Fitting a nanobody to Gene 25-like lysozyme

How do you grip a surface that is crowded with charge? That is the problem at this site on Gene 25-like lysozyme, from Eubacteriales. Its helices and loops display several glutamates, a lysine and an arginine, with small nonpolar patches between them. Charged groups are comfortable in water, so a binder that covers them has to offer something in exchange.

Here is the target: MSLLGSDLSGEVNLRGDFGCITGLANLEAAIKRRLATPKGALFSHPEYGNPAWELIGENIDEVWVGRVCAALQECLEQEPRIRAIKITPYLYEGERLIRFNIAYQVISEQTAANLVWEVPLSGLS

And here is the starting binder, a nanobody: QVQLVESGGGLVQVGGSLRLSCVVSGSIFSSSSVGWYRQAPGKRREMVADIFSNGIALYAGSVKGRFTISRDNAKKTSYLQMNNVKPEDTGVYYCRLSSGGSYWGQGTQVTVSS

We number residues sequentially along each chain, without an antibody numbering scheme. All the structures, and every rise or fall in binding, come from computation, and no experiment has confirmed them.

At the start, the binder's CDR1 reaches the target's K39 and E47, and its CDR2 lies along the helix carrying R67, A70 and E74. CDR3 meets the target's K39, E54 and E58, while two framework residues, Y37 and M47, help surround the target's R67. We compare each mutant with the parent sequence, meaning the best design up to that point.

1. We begin in CDR2 with F52->D, which ranks far worse. The binder's phenylalanine rests against the target's R67, A70 and A71, whereas the aspartate mutant cannot be placed on the target with confidence. A carboxylate near an arginine sounds attractive, but it probably cannot replace a broad ring covering two alanines. We keep F52.

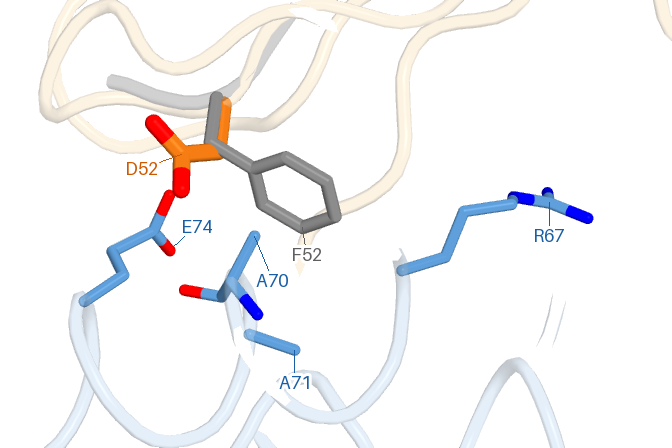
F52->D laid onto the parent's pose near the target's R67, A70, A71 and E74, with the old side chain gray, the new one orange and target residues blue. Each close-up shows one of several predicted models, with close polar atoms joined by dashes; some don't hold up in repeat predictions, and the text doesn't count them.

2. Next door, S53->T leaves the ranking about where it was. Serine touches the target's E74 and hydrogen-bonds to it through both backbone and side chain, and threonine does the same. The shared hydroxyl seems to be what counts, with the extra methyl adding little. Serine stays.

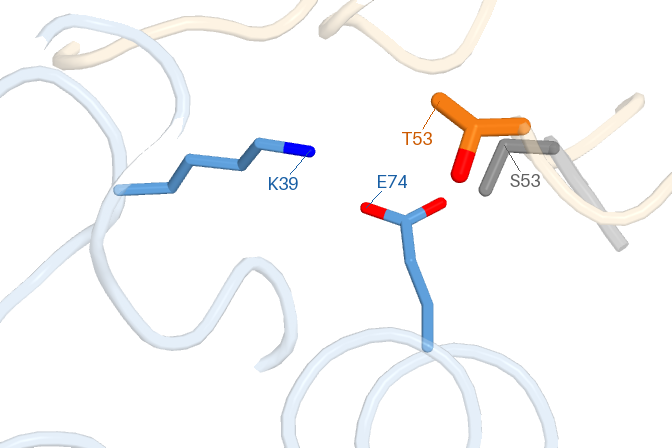
S53->T, with the target's K39 and E74.

3. With F52->I, computed binding goes down sharply. The ring's contacts with the target's R67, A70 and A71 give way to an uncertain binding position. Isoleucine is hydrophobic too, so greasiness alone appears insufficient: a short, branched side chain probably cannot cover the helix as a flat ring does. The parent sequence stands.

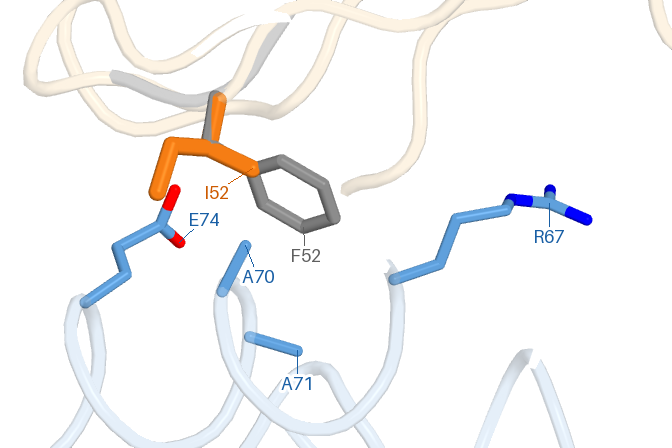
F52->I laid onto the parent's pose, beside the target's R67, A70, A71 and E74.

4. In CDR3, G100->K ranks worse. The glycine uses its backbone to hydrogen-bond with the target's E54 and with the backbone of K39, but the lysine mutant has no reliable placement. A positive charge might suit E54, yet this long side chain may be hard to fit so close to the target's own lysine. We drop the swap.

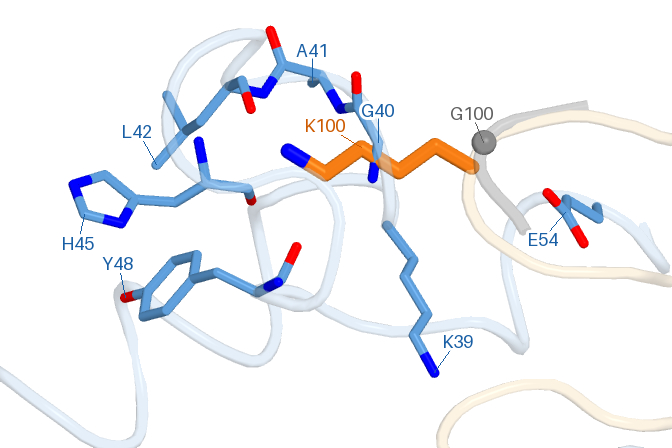
G100->K laid onto the parent's pose, among target residues including K39, G40, A41 and E54.

5. Over in CDR1, I28->Y makes no real difference to the ranking. Isoleucine only grazes the target's E47, while tyrosine leans on P46. Elsewhere, the binder's R96 gains a salt bridge and its S98 a hydrogen bond, both to the target's E54. These additions bring no net benefit, for reasons the contacts leave unclear, and the parent sequence is unchanged.

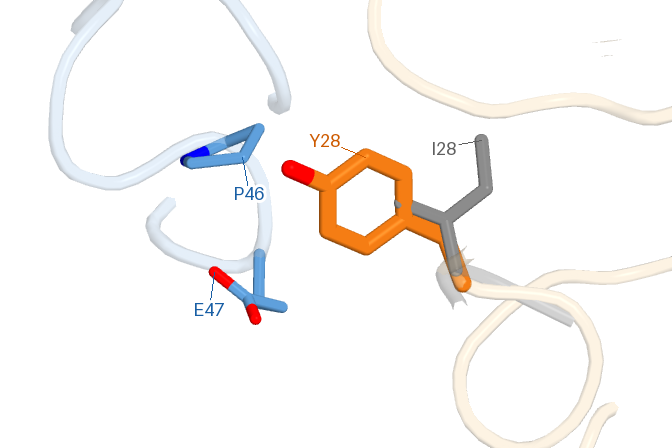
I28->Y, with the target's P46 and E47.

6. The mutant F52->Y ranks worse. Tyrosine retains the ring that sits against the target's R67, A70 and A71, but its modelled placement is doubtful. The loss is smaller than with aspartate or isoleucine, which suggests that the ring is useful and the added hydroxyl lacks either room or a partner. Phenylalanine remains.

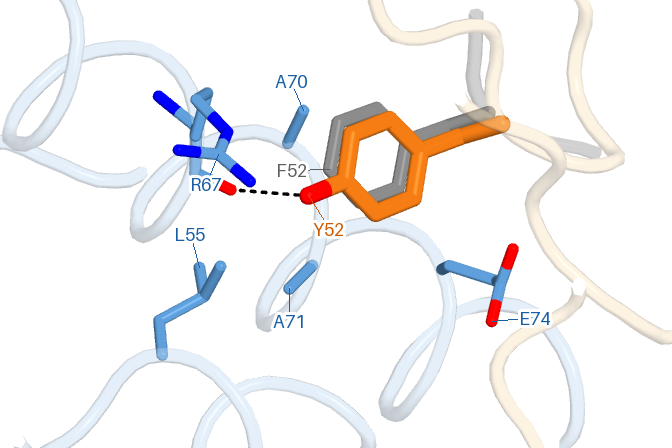
F52->Y, with the target's L55, R67, A70, A71 and E74.

7. Computed binding goes up with I28->L. In place of isoleucine's glancing contact with the target's E47, leucine settles against P46. Moving the branch one carbon outward may let it fit the proline ring more closely. Tyrosine also reached P46 without a gain, so the manner of the fit probably matters. This mutant becomes the parent sequence.

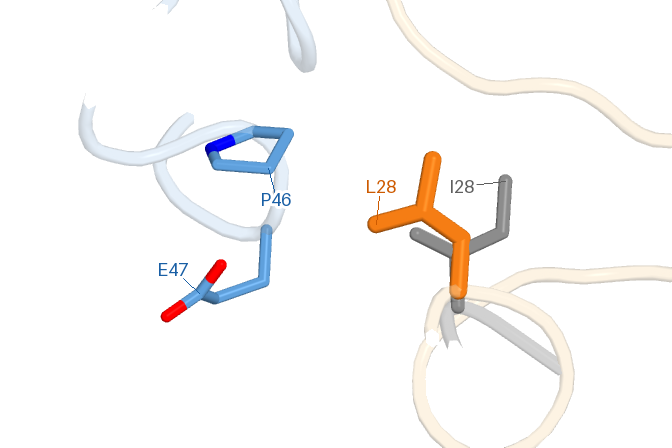
I28->L, with the target's P46 and E47.

8. G100->S ranks better. Serine preserves glycine's backbone hydrogen bond to the target's K39 and adds contact with G40. Other binder residues engage as well: L28 meets the target's E47, S32 hydrogen-bonds to K39, and S53 rests against E74. A small neutral side chain seems to fit where lysine did not, and may help seat the neighboring loops. We carry S100 forward with L28.

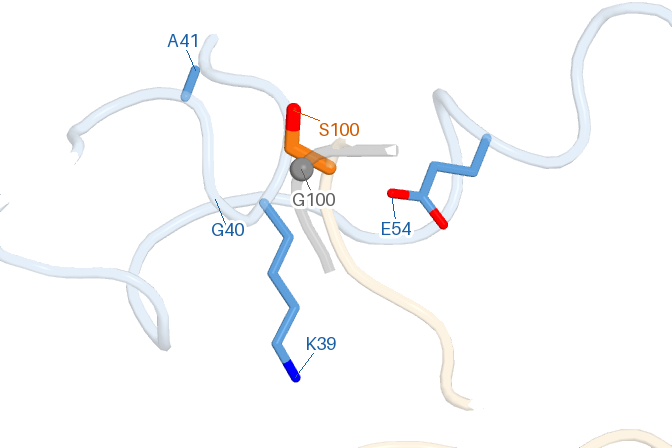
G100->S, with the target's K39, G40, A41 and E54.

9. For G101->P, computed binding goes up by a large margin. Both glycine and proline merely brush the target's E54, so direct contact does not explain it. Next door, the binder's S100 gives up its contact with the target's G40 and gains a side-chain hydrogen bond to the backbone of K39. Proline restricts a backbone that glycine leaves flexible, and plausibly holds CDR3 in a shape that suits the site. P101 joins the parent sequence.

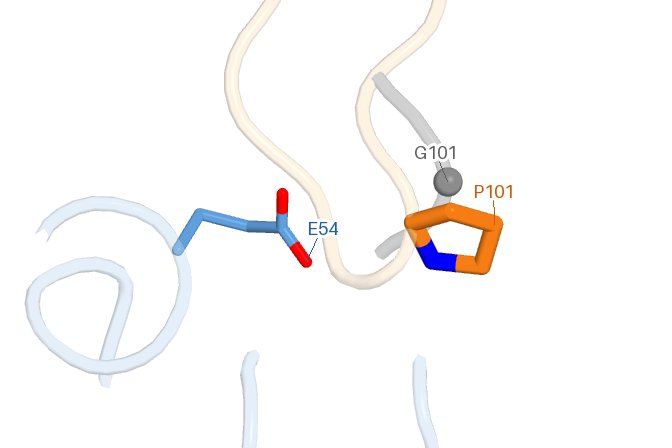
G101->P, with the target's E54.

10. Back in CDR1, L28->Y ranks worse. Both side chains lie against the target's P46 and E47, and the mutant even adds a hydrogen bond from the binder's S100 to the target's E54. The contacts offer no explanation, but the result agrees with tyrosine only matching isoleucine earlier. We stay with leucine.

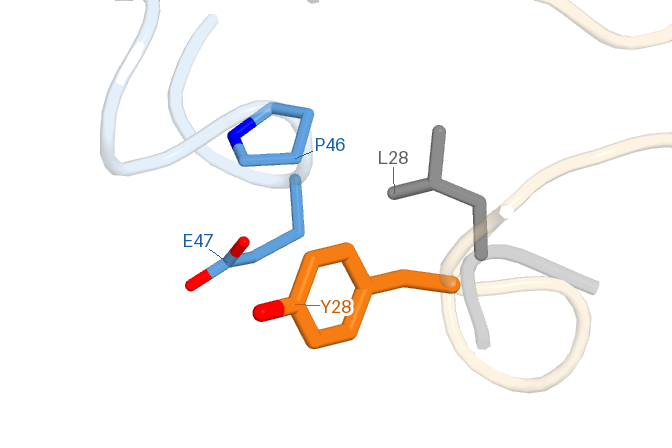
L28->Y, with the target's P46 and E47.

11. The ranking holds level with S100->N. In the current parent sequence, serine nestles against the target's P38 and E54 and makes two hydrogen bonds to the backbone of K39. Asparagine keeps all of this except the bond from the side chain, so that bond appears dispensable. With nothing gained, we retain serine.

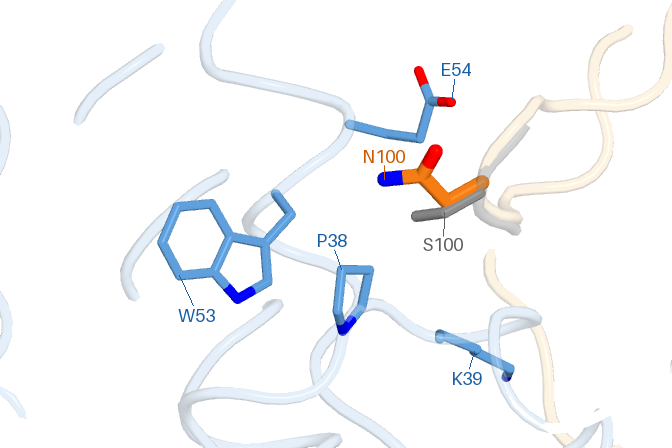
S100->N, with the target's P38, K39, W53 and E54.

12. L58->S, in CDR2, sends computed binding steeply down. Leucine covers the target's G66 and R67, while serine reaches only R67, and the binder's S53 loses its close fit against the target's E74. New contacts from the binder's D50, R96 and S100 do not compensate. Glycine leaves an open patch on a helix, and it probably takes a sizable nonpolar side chain to cover it. L58 stays.

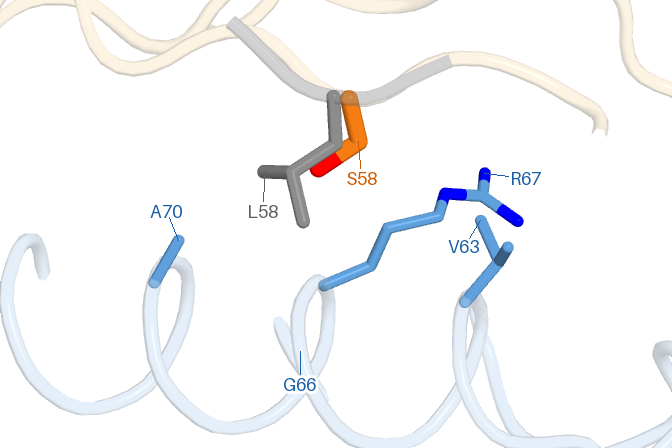
L58->S, with the target's V63, G66, R67 and A70.

13. In CDR1, S32->H ranks worse. Serine hydrogen-bonds to the target's K39; histidine instead presses against K39 and E47 and bonds to the backbone of P46. The binder's R96 gains salt bridges to the target's E54 and E58, but L28 loses contact with the target's E47 and S53 sits less closely against E74. The larger ring may be nudging the binder off its seat, and we set it aside.

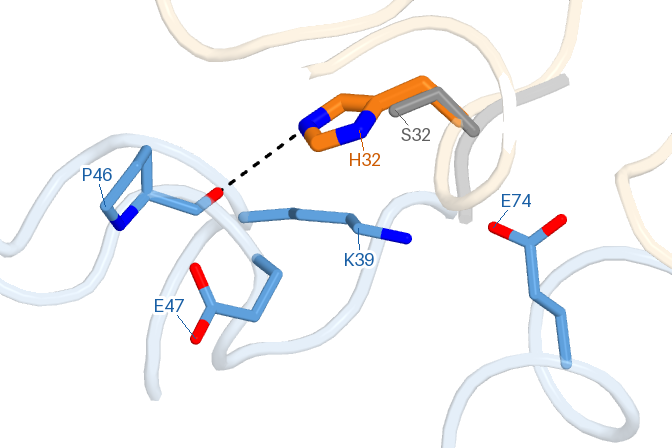
S32->H, with the target's K39, P46, E47 and E74.

14. S100->T ranks about the same as the parent sequence. Threonine reproduces serine's contacts with the target's P38 and E54, along with both hydrogen bonds to the backbone of K39. There seems to be room for a methyl group but no reward for it, so we continue with serine.

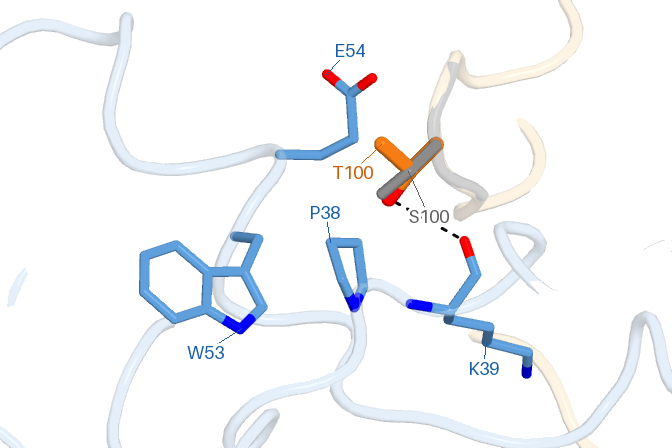
S100->T, with the target's P38, K39, W53 and E54.

15. With S33->L in CDR1, the design ranks far worse. The serine has only a marginal contact with the target's E74, yet the leucine mutant finds no dependable position on the target. A residue can contribute little directly and still need to be small, perhaps because extra bulk crowds the glutamate or the binder's own loops. We leave S33 alone.

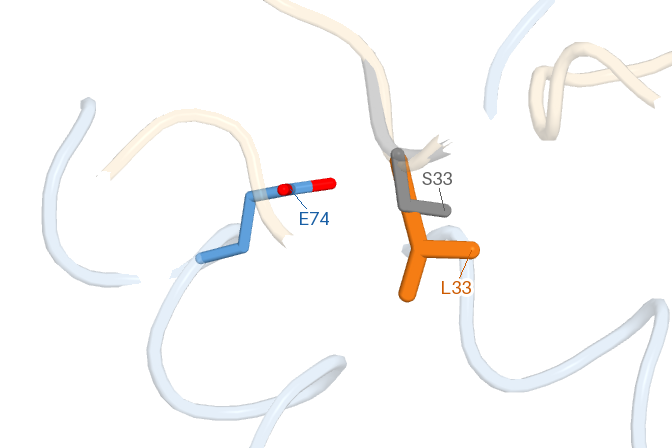
S33->L laid onto the parent's pose, beside the target's E74.

16. Computed binding goes down a long way with S32->W. Serine's hydrogen bond to the target's K39 is replaced by an arrangement too uncertain to interpret in detail. Tryptophan is larger than histidine and fares worse, consistent with limited space here. The parent sequence keeps its serine.

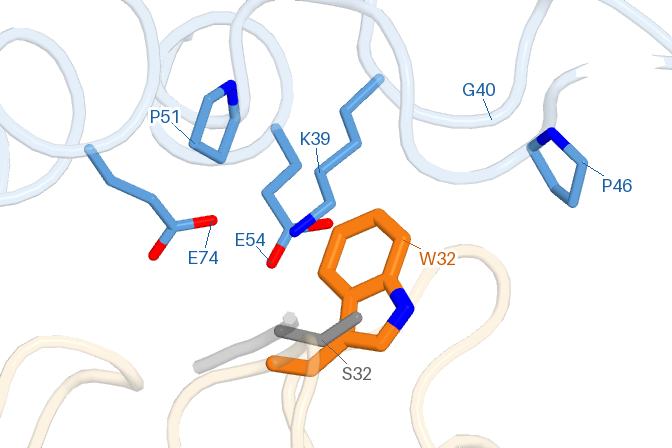
S32->W, among target residues including K39, P46 and E54.

17. S32->L also ranks far worse. Where serine bonded to the target's K39, leucine makes no lasting contact, and the binder sits differently on the target. Leucine adds bulk and has no polar group to offer the lysine, and either could be responsible. We discard it.

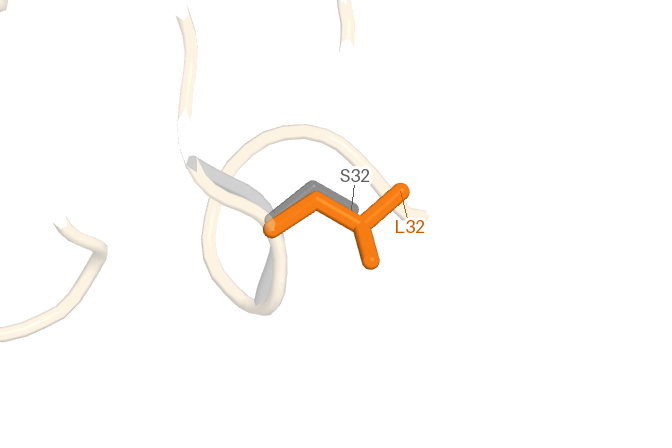
S32->L, with the old binder laid onto the new pose.

18. In CDR3, R96->Y brings a large drop in computed binding. The binder's arginine looks like a liability, since it lies near the like-charged R67 of the target. Yet tyrosine finds no stable partner, and the binder shifts position. R96 forms salt bridges with the target's E58 or E54 in several other models, so its charge may suit the wider acidic surroundings. It stays.

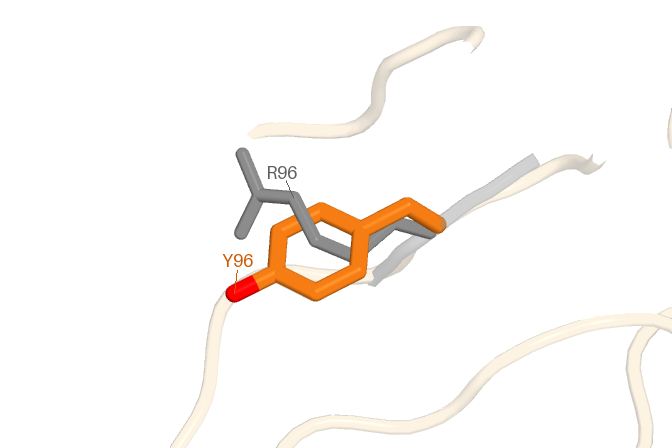
R96->Y, with the old binder laid onto the new pose.

19. S100->D ranks worse. Serine's contacts with the target's P38, K39 and E54 disappear, and the binder adopts another orientation. Asparagine is nearly the same size and was tolerated, so the likely cause is a negative charge beside the target's E54. We keep serine.

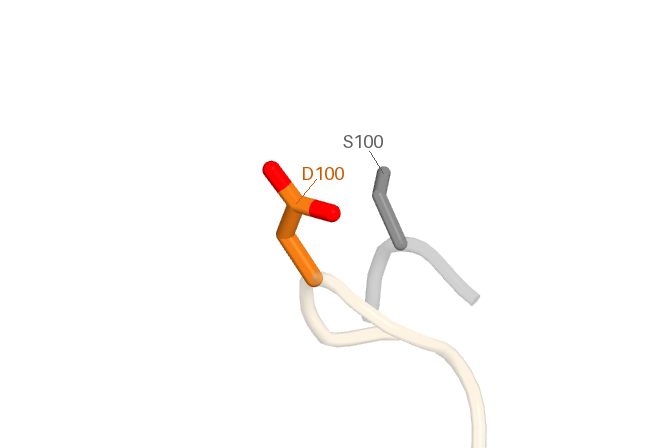
S100->D, with the old binder laid onto the new pose.

The best design overall is I28->L + G100->S + G101->P. It ranks far better than the start, and its interface is predicted with confidence.

Its sequence is: QVQLVESGGGLVQVGGSLRLSCVVSGSLFSSSSVGWYRQAPGKRREMVADIFSNGIALYAGSVKGRFTISRDNAKKTSYLQMNNVKPEDTGVYYCRLSSSPSYWGQGTQVTVSS

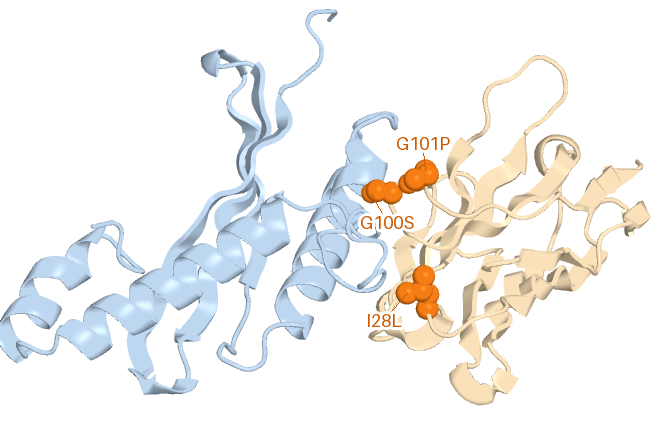
The final complex, with the target pale blue, the binder pale orange and the side chains that differ from the start as orange spheres.

So what does this target want? Along its helix, the predictions favor nonpolar cover from the binder: phenylalanine at 52 over R67, A70 and A71, and leucine at 58 over G66. Serine or threonine at binder position 53 supplies a hydroxyl for the target's E74. The binder's Y37, M47 and D50 also engage the target's R67, though no swap tests them.

Near the target's loops, the predictions favor leucine at binder position 28 against P46 and E47, and serine at 32 for K39. CDR3 does best with arginine at 96, a compact neutral polar residue at 100, and proline at 101, which probably acts through loop shape.

They argue against bulk at binder positions 32 and 33, either charge at 100, shrinking 58, and replacing F52 or R96 with the alternatives tried. Even on this highly charged surface, the predicted gains come from modest, uncharged swaps that seem to refine the fit.